Edits to a minibinder against a VapC family toxin

The target is a bacterial VapC family toxin from a type II toxin-antitoxin system.

Target sequence: MNLLLDTHTLLWFLADSTKLTTAAKSVIEDPANKRWLSPISLLEIAIKIRIDKLRVAEPFDALFPSSLLMNKIELIPILPRHIAPLTALPMYHRDPFDRLIAATAQADDFVLVSADSAFDRYGLARIW

Starting binder sequence: SEIIEELEQYREKAKRARKKVEDEEIKFQFKILIYMIEVALLIIKFVDTSDEGIKELIKQMYDVVKETAKELLAEVQ

Folding the sequences together gives this model.
Amino acid sequence: MNLLLDTHTLLWFLADSTKLTTAAKSVIEDPANKRWLSPISLLEIAIKIRIDKLRVAEPFDALFPSSLLMNKIELIPILPRHIAPLTALPMYHRDPFDRLIAATAQADDFVLVSADSAFDRYGLARIW
Amino acid sequence: SEIIEELEQYREKAKRARKKVEDEEIKFQFKILIYMIEVALLIIKFVDTSDEGIKELIKQMYDVVKETAKELLAEVQ
């Protein structure tokens, strides 16, 4: 499967957090699956650290890129098809970051790994 | 616009720097920066600015990308 990790799933996976379900952890760690991250999630993290809305155990540049390389998490090359639906998607998420992640998962048929059941309203495949 | 031109200049500087750098982790840092710039440019170009939430997102992306580019480019020369 091609898995898309949402921002919280990434952070919980890197921290080995108990908030990550056994099912989510199992599919992320399965070598038969591919792990993908949107640059949108990296922008979200960087912005939230800068404005003191997110605290992480390590600085951004110490946590990335090494954690992505070590865990074989690949970055999606974002294209117009991933952004264009932003204005057409229903407002089930107020946060534009979450809407952009949903648009990416729809466009490229990712299986989303996310605790947020609001993504189900877009008709996305989701594991948690 | 000035924002678009500035981001395109940072993208080109980052691409050039990435080609010159030998360290794989630093190369990947430039890849991350380039991809973040490309996302910011796509949002600015494709999403019309009447939404106040999107306007604030654009400002925050611009600020983060600009500061990240300055820091990373300074580290390599």

All structures and binding effects here are computed rather than measured, and may be mistaken.

The first mutant combines V39->N and M61->A. In the binder's second helix, V39 nestles among the target's P39, I40, L43 and I78, while M61, in the third helix, also meets target L43. In the prediction, this variant looks like a far worse binder than the parent sequence, here the starting design. It has no reliable placement on the target. A polar amide in a greasy hollow and the loss of a long nonpolar side chain are both plausible causes, but they cannot be separated. Neither edit is kept.

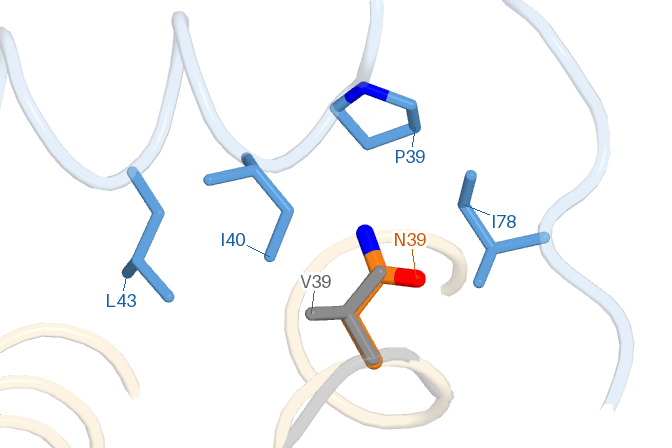
V39->N beside target P39, I40, L43 and I78, with the old side chain gray, the new one orange and the target's residues blue. The close-ups each come from a single predicted structure, whose polar contacts are dashed; only those that persist from model to model count as bonds in the text.

The edit T68->L replaces a third-helix threonine that makes no consistent contact with the target. The variant's predicted grip tightens greatly. The new leucine lies against target F60, probably because it is long and nonpolar enough to cover an aromatic ring that threonine leaves untouched. Leucine also suits a helix better. This mutant becomes the parent sequence.

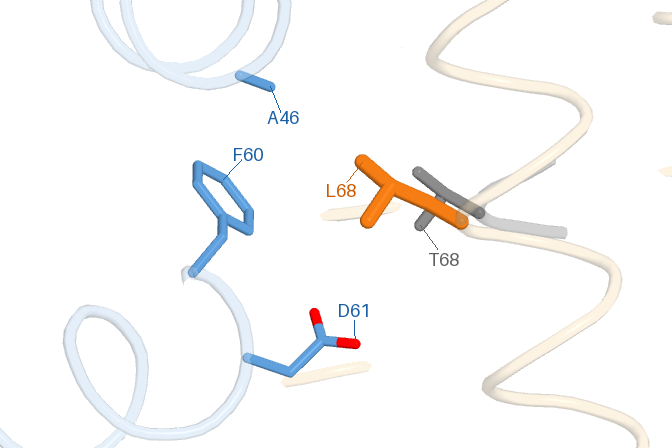
T68->L with target A46, F60 and D61.

In the loop after the binder's second helix, V47 rests on target L86. If V47->I is engineered into this binder, the target is expected to find it an essentially unchanged partner. Isoleucine keeps L86 and adds target I83, and binder I43 now meets target L100. These extra contacts evidently count for little, and the parent sequence stays.

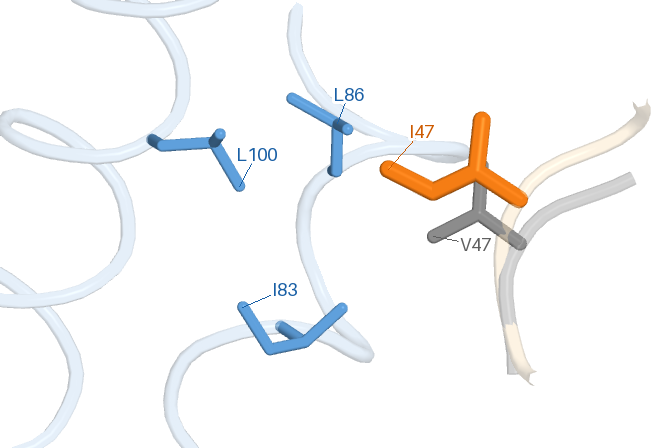
V47->I with target I83, L86 and L100.

The next mutant pairs F46->R with D63->E. Binder F46, late in the second helix, leans on target P80, and D63, in the third, only grazes target R50. The variant is predicted to keep roughly the affinity of the parent sequence. Arginine still covers P80, the longer glutamate lies along R50, and binder Q29 gains a hydrogen bond to the backbone of target D61. The hydrocarbon stem of arginine may stand in for the ring against proline. The edits are not retained.

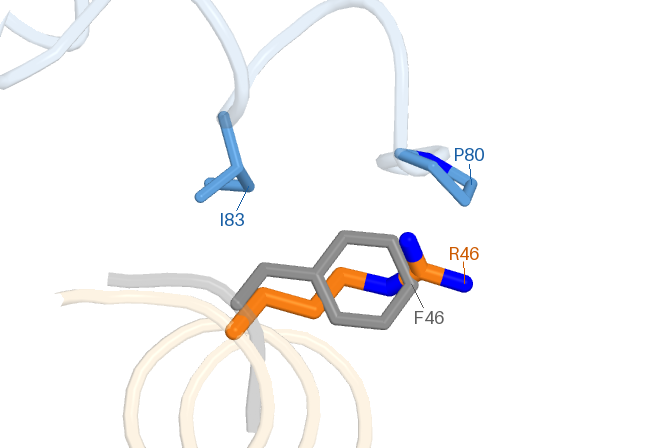
F46->R with target P80 and I83.

M61->D and L68->P both alter the third helix, where the methionine touches target L43 and the leucine target F60. The model suggests that the pair leaves affinity far lower than before. No dependable complex emerges. Aspartate brings a charge to a nonpolar contact, and proline, lacking a backbone amide hydrogen, tends to break a helix. Either could be enough, and both are discarded.

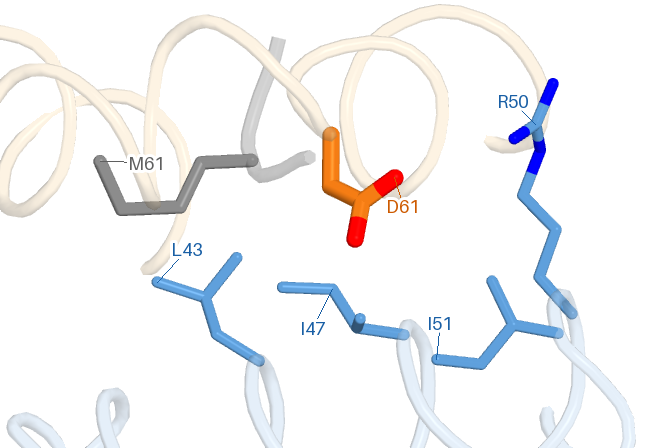
M61->D, laid onto the parent sequence's pose, with target L43, I47, R50 and I51.

The edit I43->E changes a second-helix residue that lightly brushes target I40, I83 and L100. The variant looks, as modelled, like a far worse binder than the parent sequence. Glutamate lies against I83 and binder I54 picks up target L86, but binder M36 loses target F60, V47 loses target L86, and V64 loses target R50. A carboxylate probably gives up water here with nothing to pair with, unsettling the wider interface. Even a lightly touching residue can need to be nonpolar, and isoleucine stays.

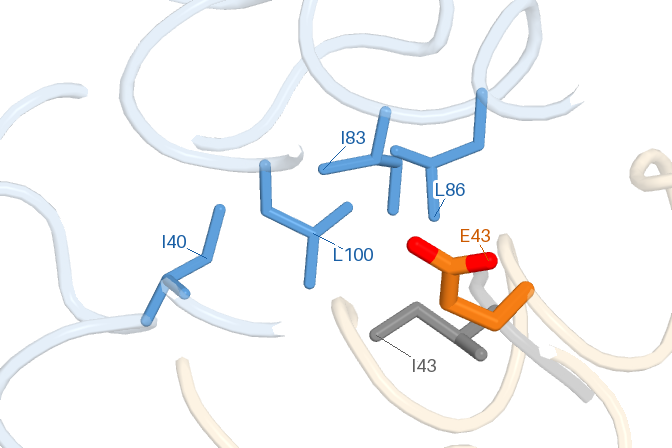
I43->E with target I40, I83, L86 and L100.

Another mutant carries R11->L and L42->F. R11, in the binder's first helix, has no lasting target contact, whereas L42, in the second, fits against target I78, L79 and P80. The computed grip of this variant loosens. Position 11 remains out of contact. Phenylalanine keeps I78 and P80 but trades L79 for I83, and binder F46 comes off target P80. The rigid ring may crowd its neighbor, though an indirect effect of R11->L is not excluded. The parent sequence is unchanged.

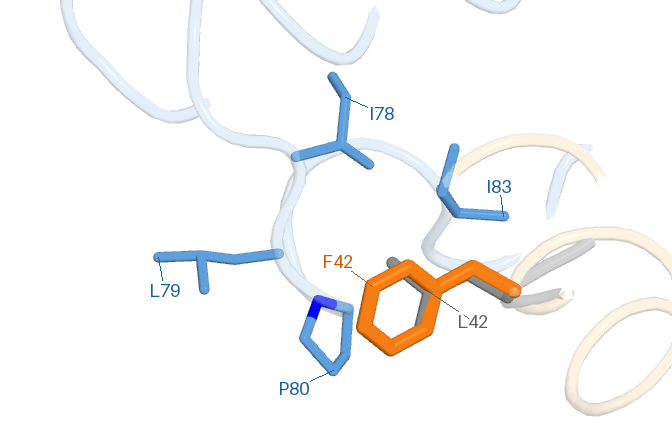
L42->F with target I78, L79, P80 and I83.

E25->N and Q60->F lie far apart on the binder. E25, in the second helix, touches target S66, and Q60, in the third, touches target I47. With both engineered in, the target is predicted to find the binder a much looser partner. The mutant has no well-defined bound position. A ring may be too bulky beside I47, or asparagine may weaken the second helix, and this pairing cannot say which. Both edits are dropped.

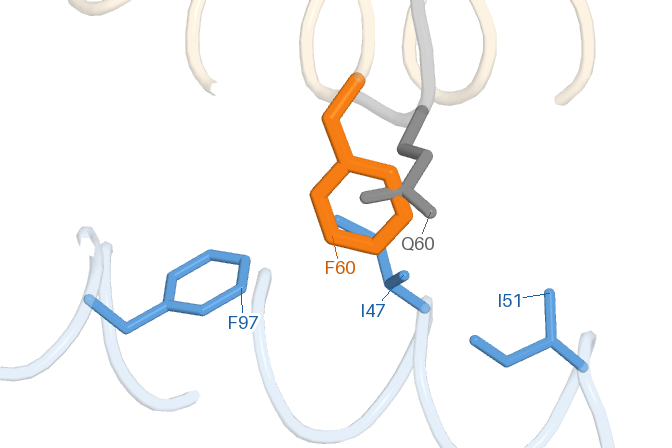
Q60->F with target I47, I51 and F97.

V65->Y and E67->F put aromatic rings into the third helix, where the valine just reaches target L43 and the glutamate just reaches target R50. The variant is expected to lose a great deal of affinity. Its place on the target is uncertain, so there are no new contacts to interpret. Tyrosine may not fit the space of a valine, and phenylalanine removes a negative charge near an arginine. The parent sequence stands.

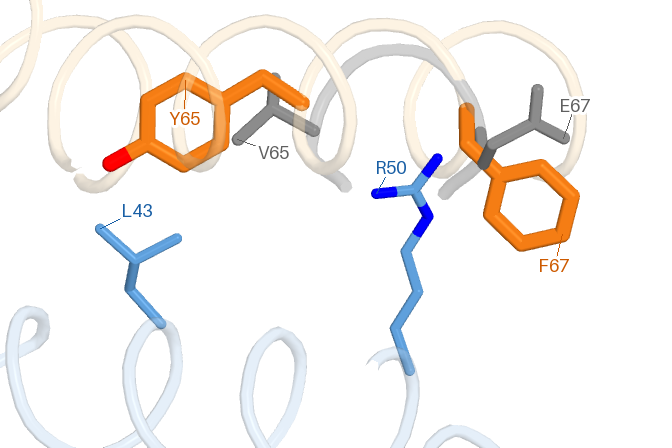
V65->Y and E67->F with target L43 and R50.

The edit D63->G removes the third-helix side chain that skims target R50. The model suggests that it leaves affinity about where it was. Glycine remains in marginal contact with R50. Together with the earlier glutamate mutant, this implies that little depends on the side chain here. Aspartate is retained.

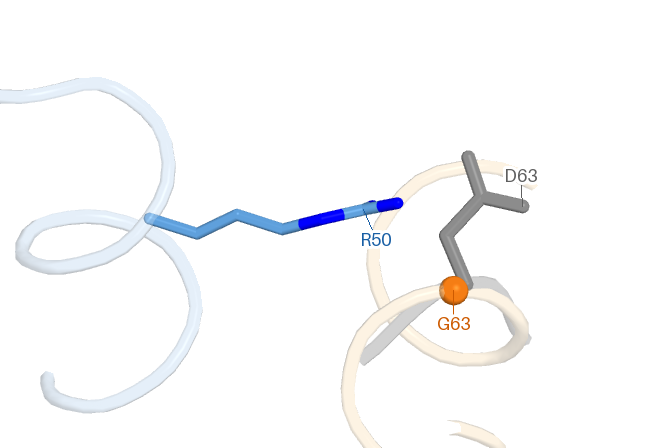
D63->G with target R50.

The following mutant joins I32->M to D51->N. Binder I32, in the second helix, sits against target L42, P65 and L75, and D51, in a loop, has no regular target partner. The variant looks like neither a better nor a worse binder than the parent sequence in the prediction. Flexible methionine keeps the isoleucine's contacts and extends to target F60 and F64, while asparagine stays out of contact. The contacts do not explain why wider coverage brings no gain. This mutant is set aside.

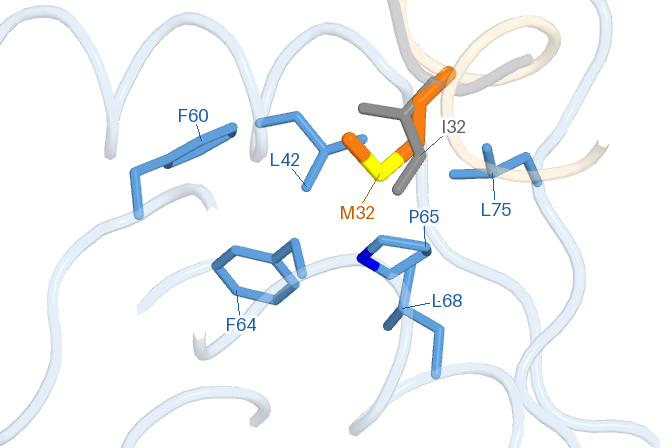
I32->M with target L42, F60, F64, P65, L68 and L75.

V47->L comes together with E71->K. The loop valine touches target L86, and E71, in the third helix, lies close to the like charge of target D61. The variant's modelled grip tightens. Leucine keeps L86, binder I43 gains target L100, and lysine forms a salt bridge with D61. Turning repulsion into attraction is an appealing explanation, since V47->I also brought in L100 without benefit, but neither edit is tested alone. Both pass into the new parent sequence.

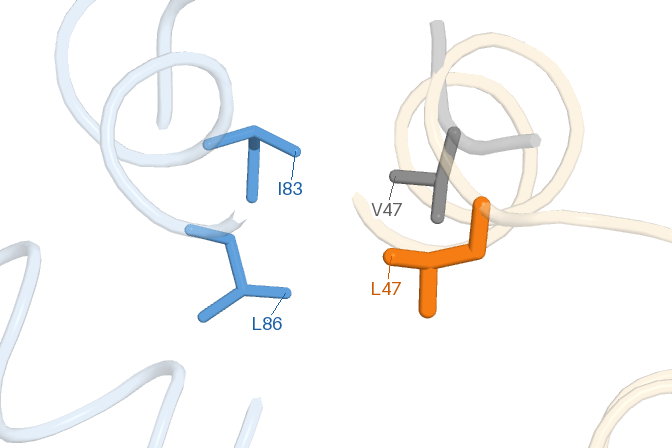
V47->L with target I83 and L86.

The edits L42->Y and Q60->E replace the binder leucine lying against target I78, L79, P80 and I83 and the glutamine touching target I47. If they are engineered into this binder, the target is expected to find it a looser partner. Both new residues keep the old contacts, so these offer no explanation. A hydroxyl-bearing ring or an added charge could each be costly against nonpolar surface. Neither is adopted.

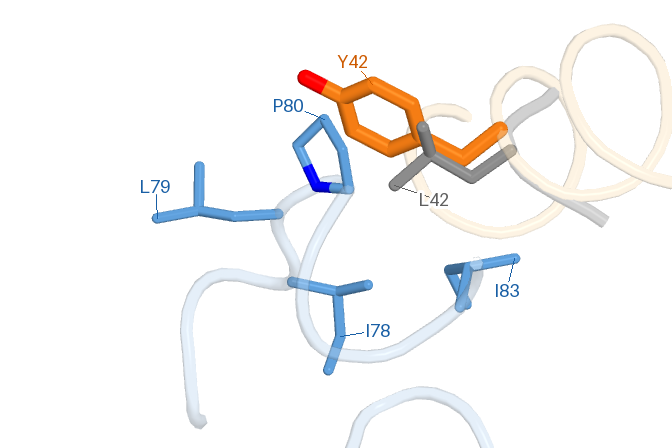
L42->Y with target I78, L79, P80 and I83.

L42->Y is next paired with F28->E. Binder L42 again starts against target I78, L79, P80 and I83, while F28, early in the second helix, spreads over target P65, L68, L69 and L75. The variant is predicted to lose affinity. Glutamate holds only P65 and L69, and tyrosine only I78 and I83. Binder F46 also leaves target P80, and K71 leaves target D61. Every mutant with a ring at binder position 42 has fared worse, which suggests that leucine fits better, although each carries a second edit. The parent sequence remains.

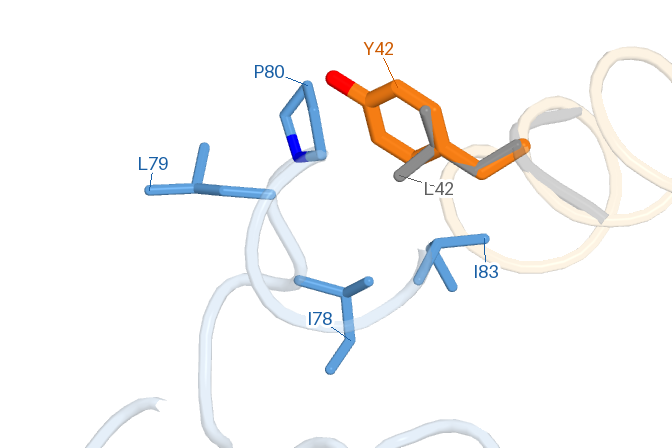
L42->Y, from the mutant that also carries F28->E, with target I78, L79, P80 and I83.

E25->N and M61->H alter a binder glutamate that faintly touches target P65, S66 and L69 and the methionine resting on target L43. The model suggests that they leave affinity much lower than before. No convincing bound arrangement is found. Histidine is more polar and less pliable than methionine, and may suit L43 poorly. Yet E25->N also appeared in an earlier mutant that fared as badly, so the cause stays open. Neither edit is carried forward.

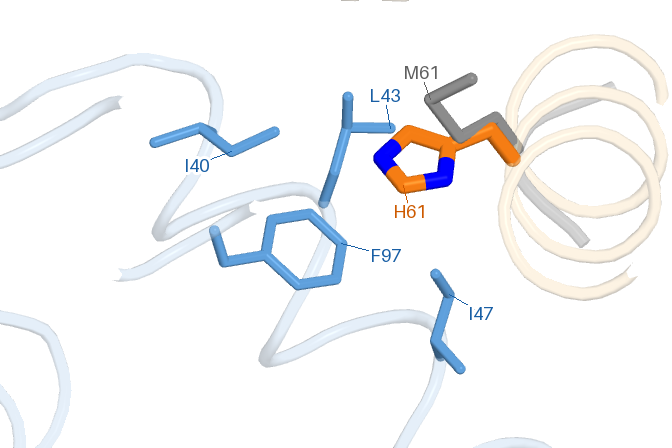
M61->H with target I40, L43, I47 and F97.

F28->E is now combined with I32->M, one helical turn away. Binder F28 covers target P65, L68, L69 and L75, and I32 meets target L42, P65 and L75. In the prediction, the variant looks like a better binder than the parent sequence. Glutamate touches only L69, while methionine keeps the old contacts and adds target F60 and F64. Neither edit belonged to an improved mutant before, so the gain may depend on the combination. Perhaps removing the ring lets methionine settle more comfortably. This mutant becomes the parent sequence.

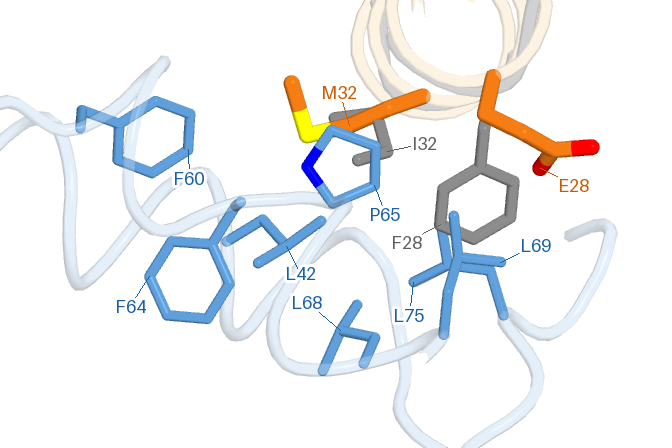
I32->M and F28->E with target L42, F60, F64, P65, L68, L69 and L75.

A further mutant carries E28->K and Y35->W in the second helix. The glutamate touches target L69, and the tyrosine lies across target P39, L75, I76 and P77. The variant's predicted grip loosens. Lysine keeps L69, while tryptophan keeps the loop residues L75, I76 and P77 but loses P39. The larger ring may sit less snugly, though the charge reversal could also contribute. Both edits are left out.

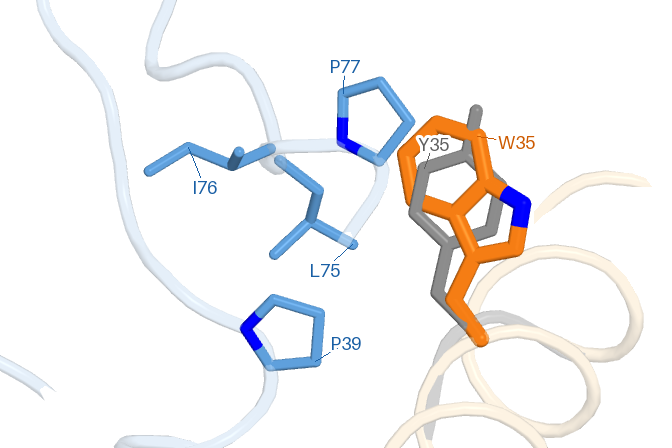
Y35->W with target P39, L75, I76 and P77.

The edit Q29->K changes a second-helix glutamine that touches target P65 and hydrogen-bonds to the backbone of target D61. With it engineered in, the target is expected to find the binder much the same partner. Lysine preserves both interactions, presumably because it too offers a long stem ending in a hydrogen-bond donor. Glutamine stays.

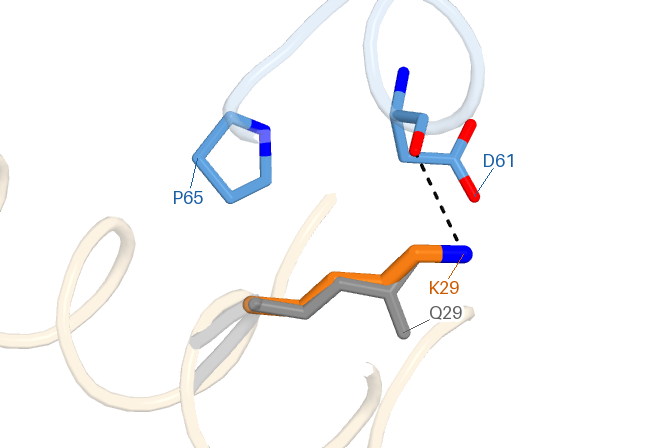
Q29->K with target D61 and P65.

The best design overall carries F28->E, I32->M, V47->L, T68->L and E71->K. It is predicted to bind far better than the starting design, with a confidently modelled interface.

Final binder sequence: SEIIEELEQYREKAKRARKKVEDEEIKEQFKMLIYMIEVALLIIKFLDTSDEGIKELIKQMYDVVKELAKKLLAEVQ

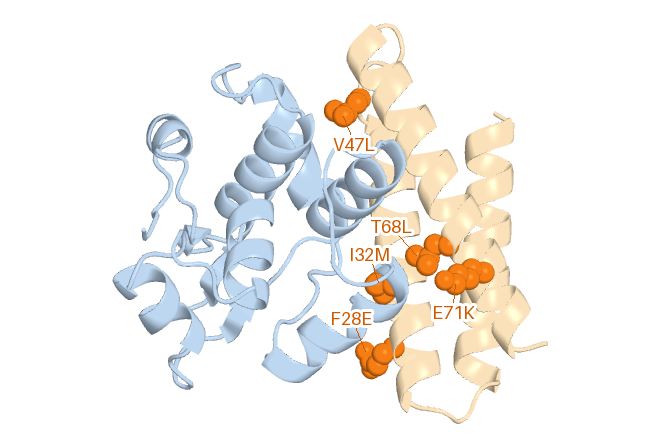
The whole final complex, with the target pale blue, the binder pale orange and the side chains that differ from the start as orange spheres.

The predictions favor a binder that covers this target's nonpolar surface with well-fitted, mostly aliphatic side chains. The clearest gains and losses from single edits call for leucine at binder position 68, against target F60, and a nonpolar residue rather than glutamate at 43, near target I83 and L100. Paired edits support, less firmly, keeping binder V39 and M61 against target L43, L42 against target I78 to P80, and Y35 across target P39 and L75 to P77. Methionine at 32, reaching target F60 and F64, is favored in company with glutamate at 28.

Around this core, the predictions favor lysine at binder position 71 opposite target D61, together with leucine at 47 on target L86. Binder Q29 or a lysine can donate a hydrogen bond to the backbone of target D61. Binder D63 and E67 form salt bridges with target R50 in the final model, though position 63 is tolerant. The changes to avoid, on these predictions, are polar or charged groups at binder positions 39, 43 and 61, proline within the third helix, and bulkier rings at 35, 42, 60, 65 and 67, bearing in mind that most were tried only alongside another edit.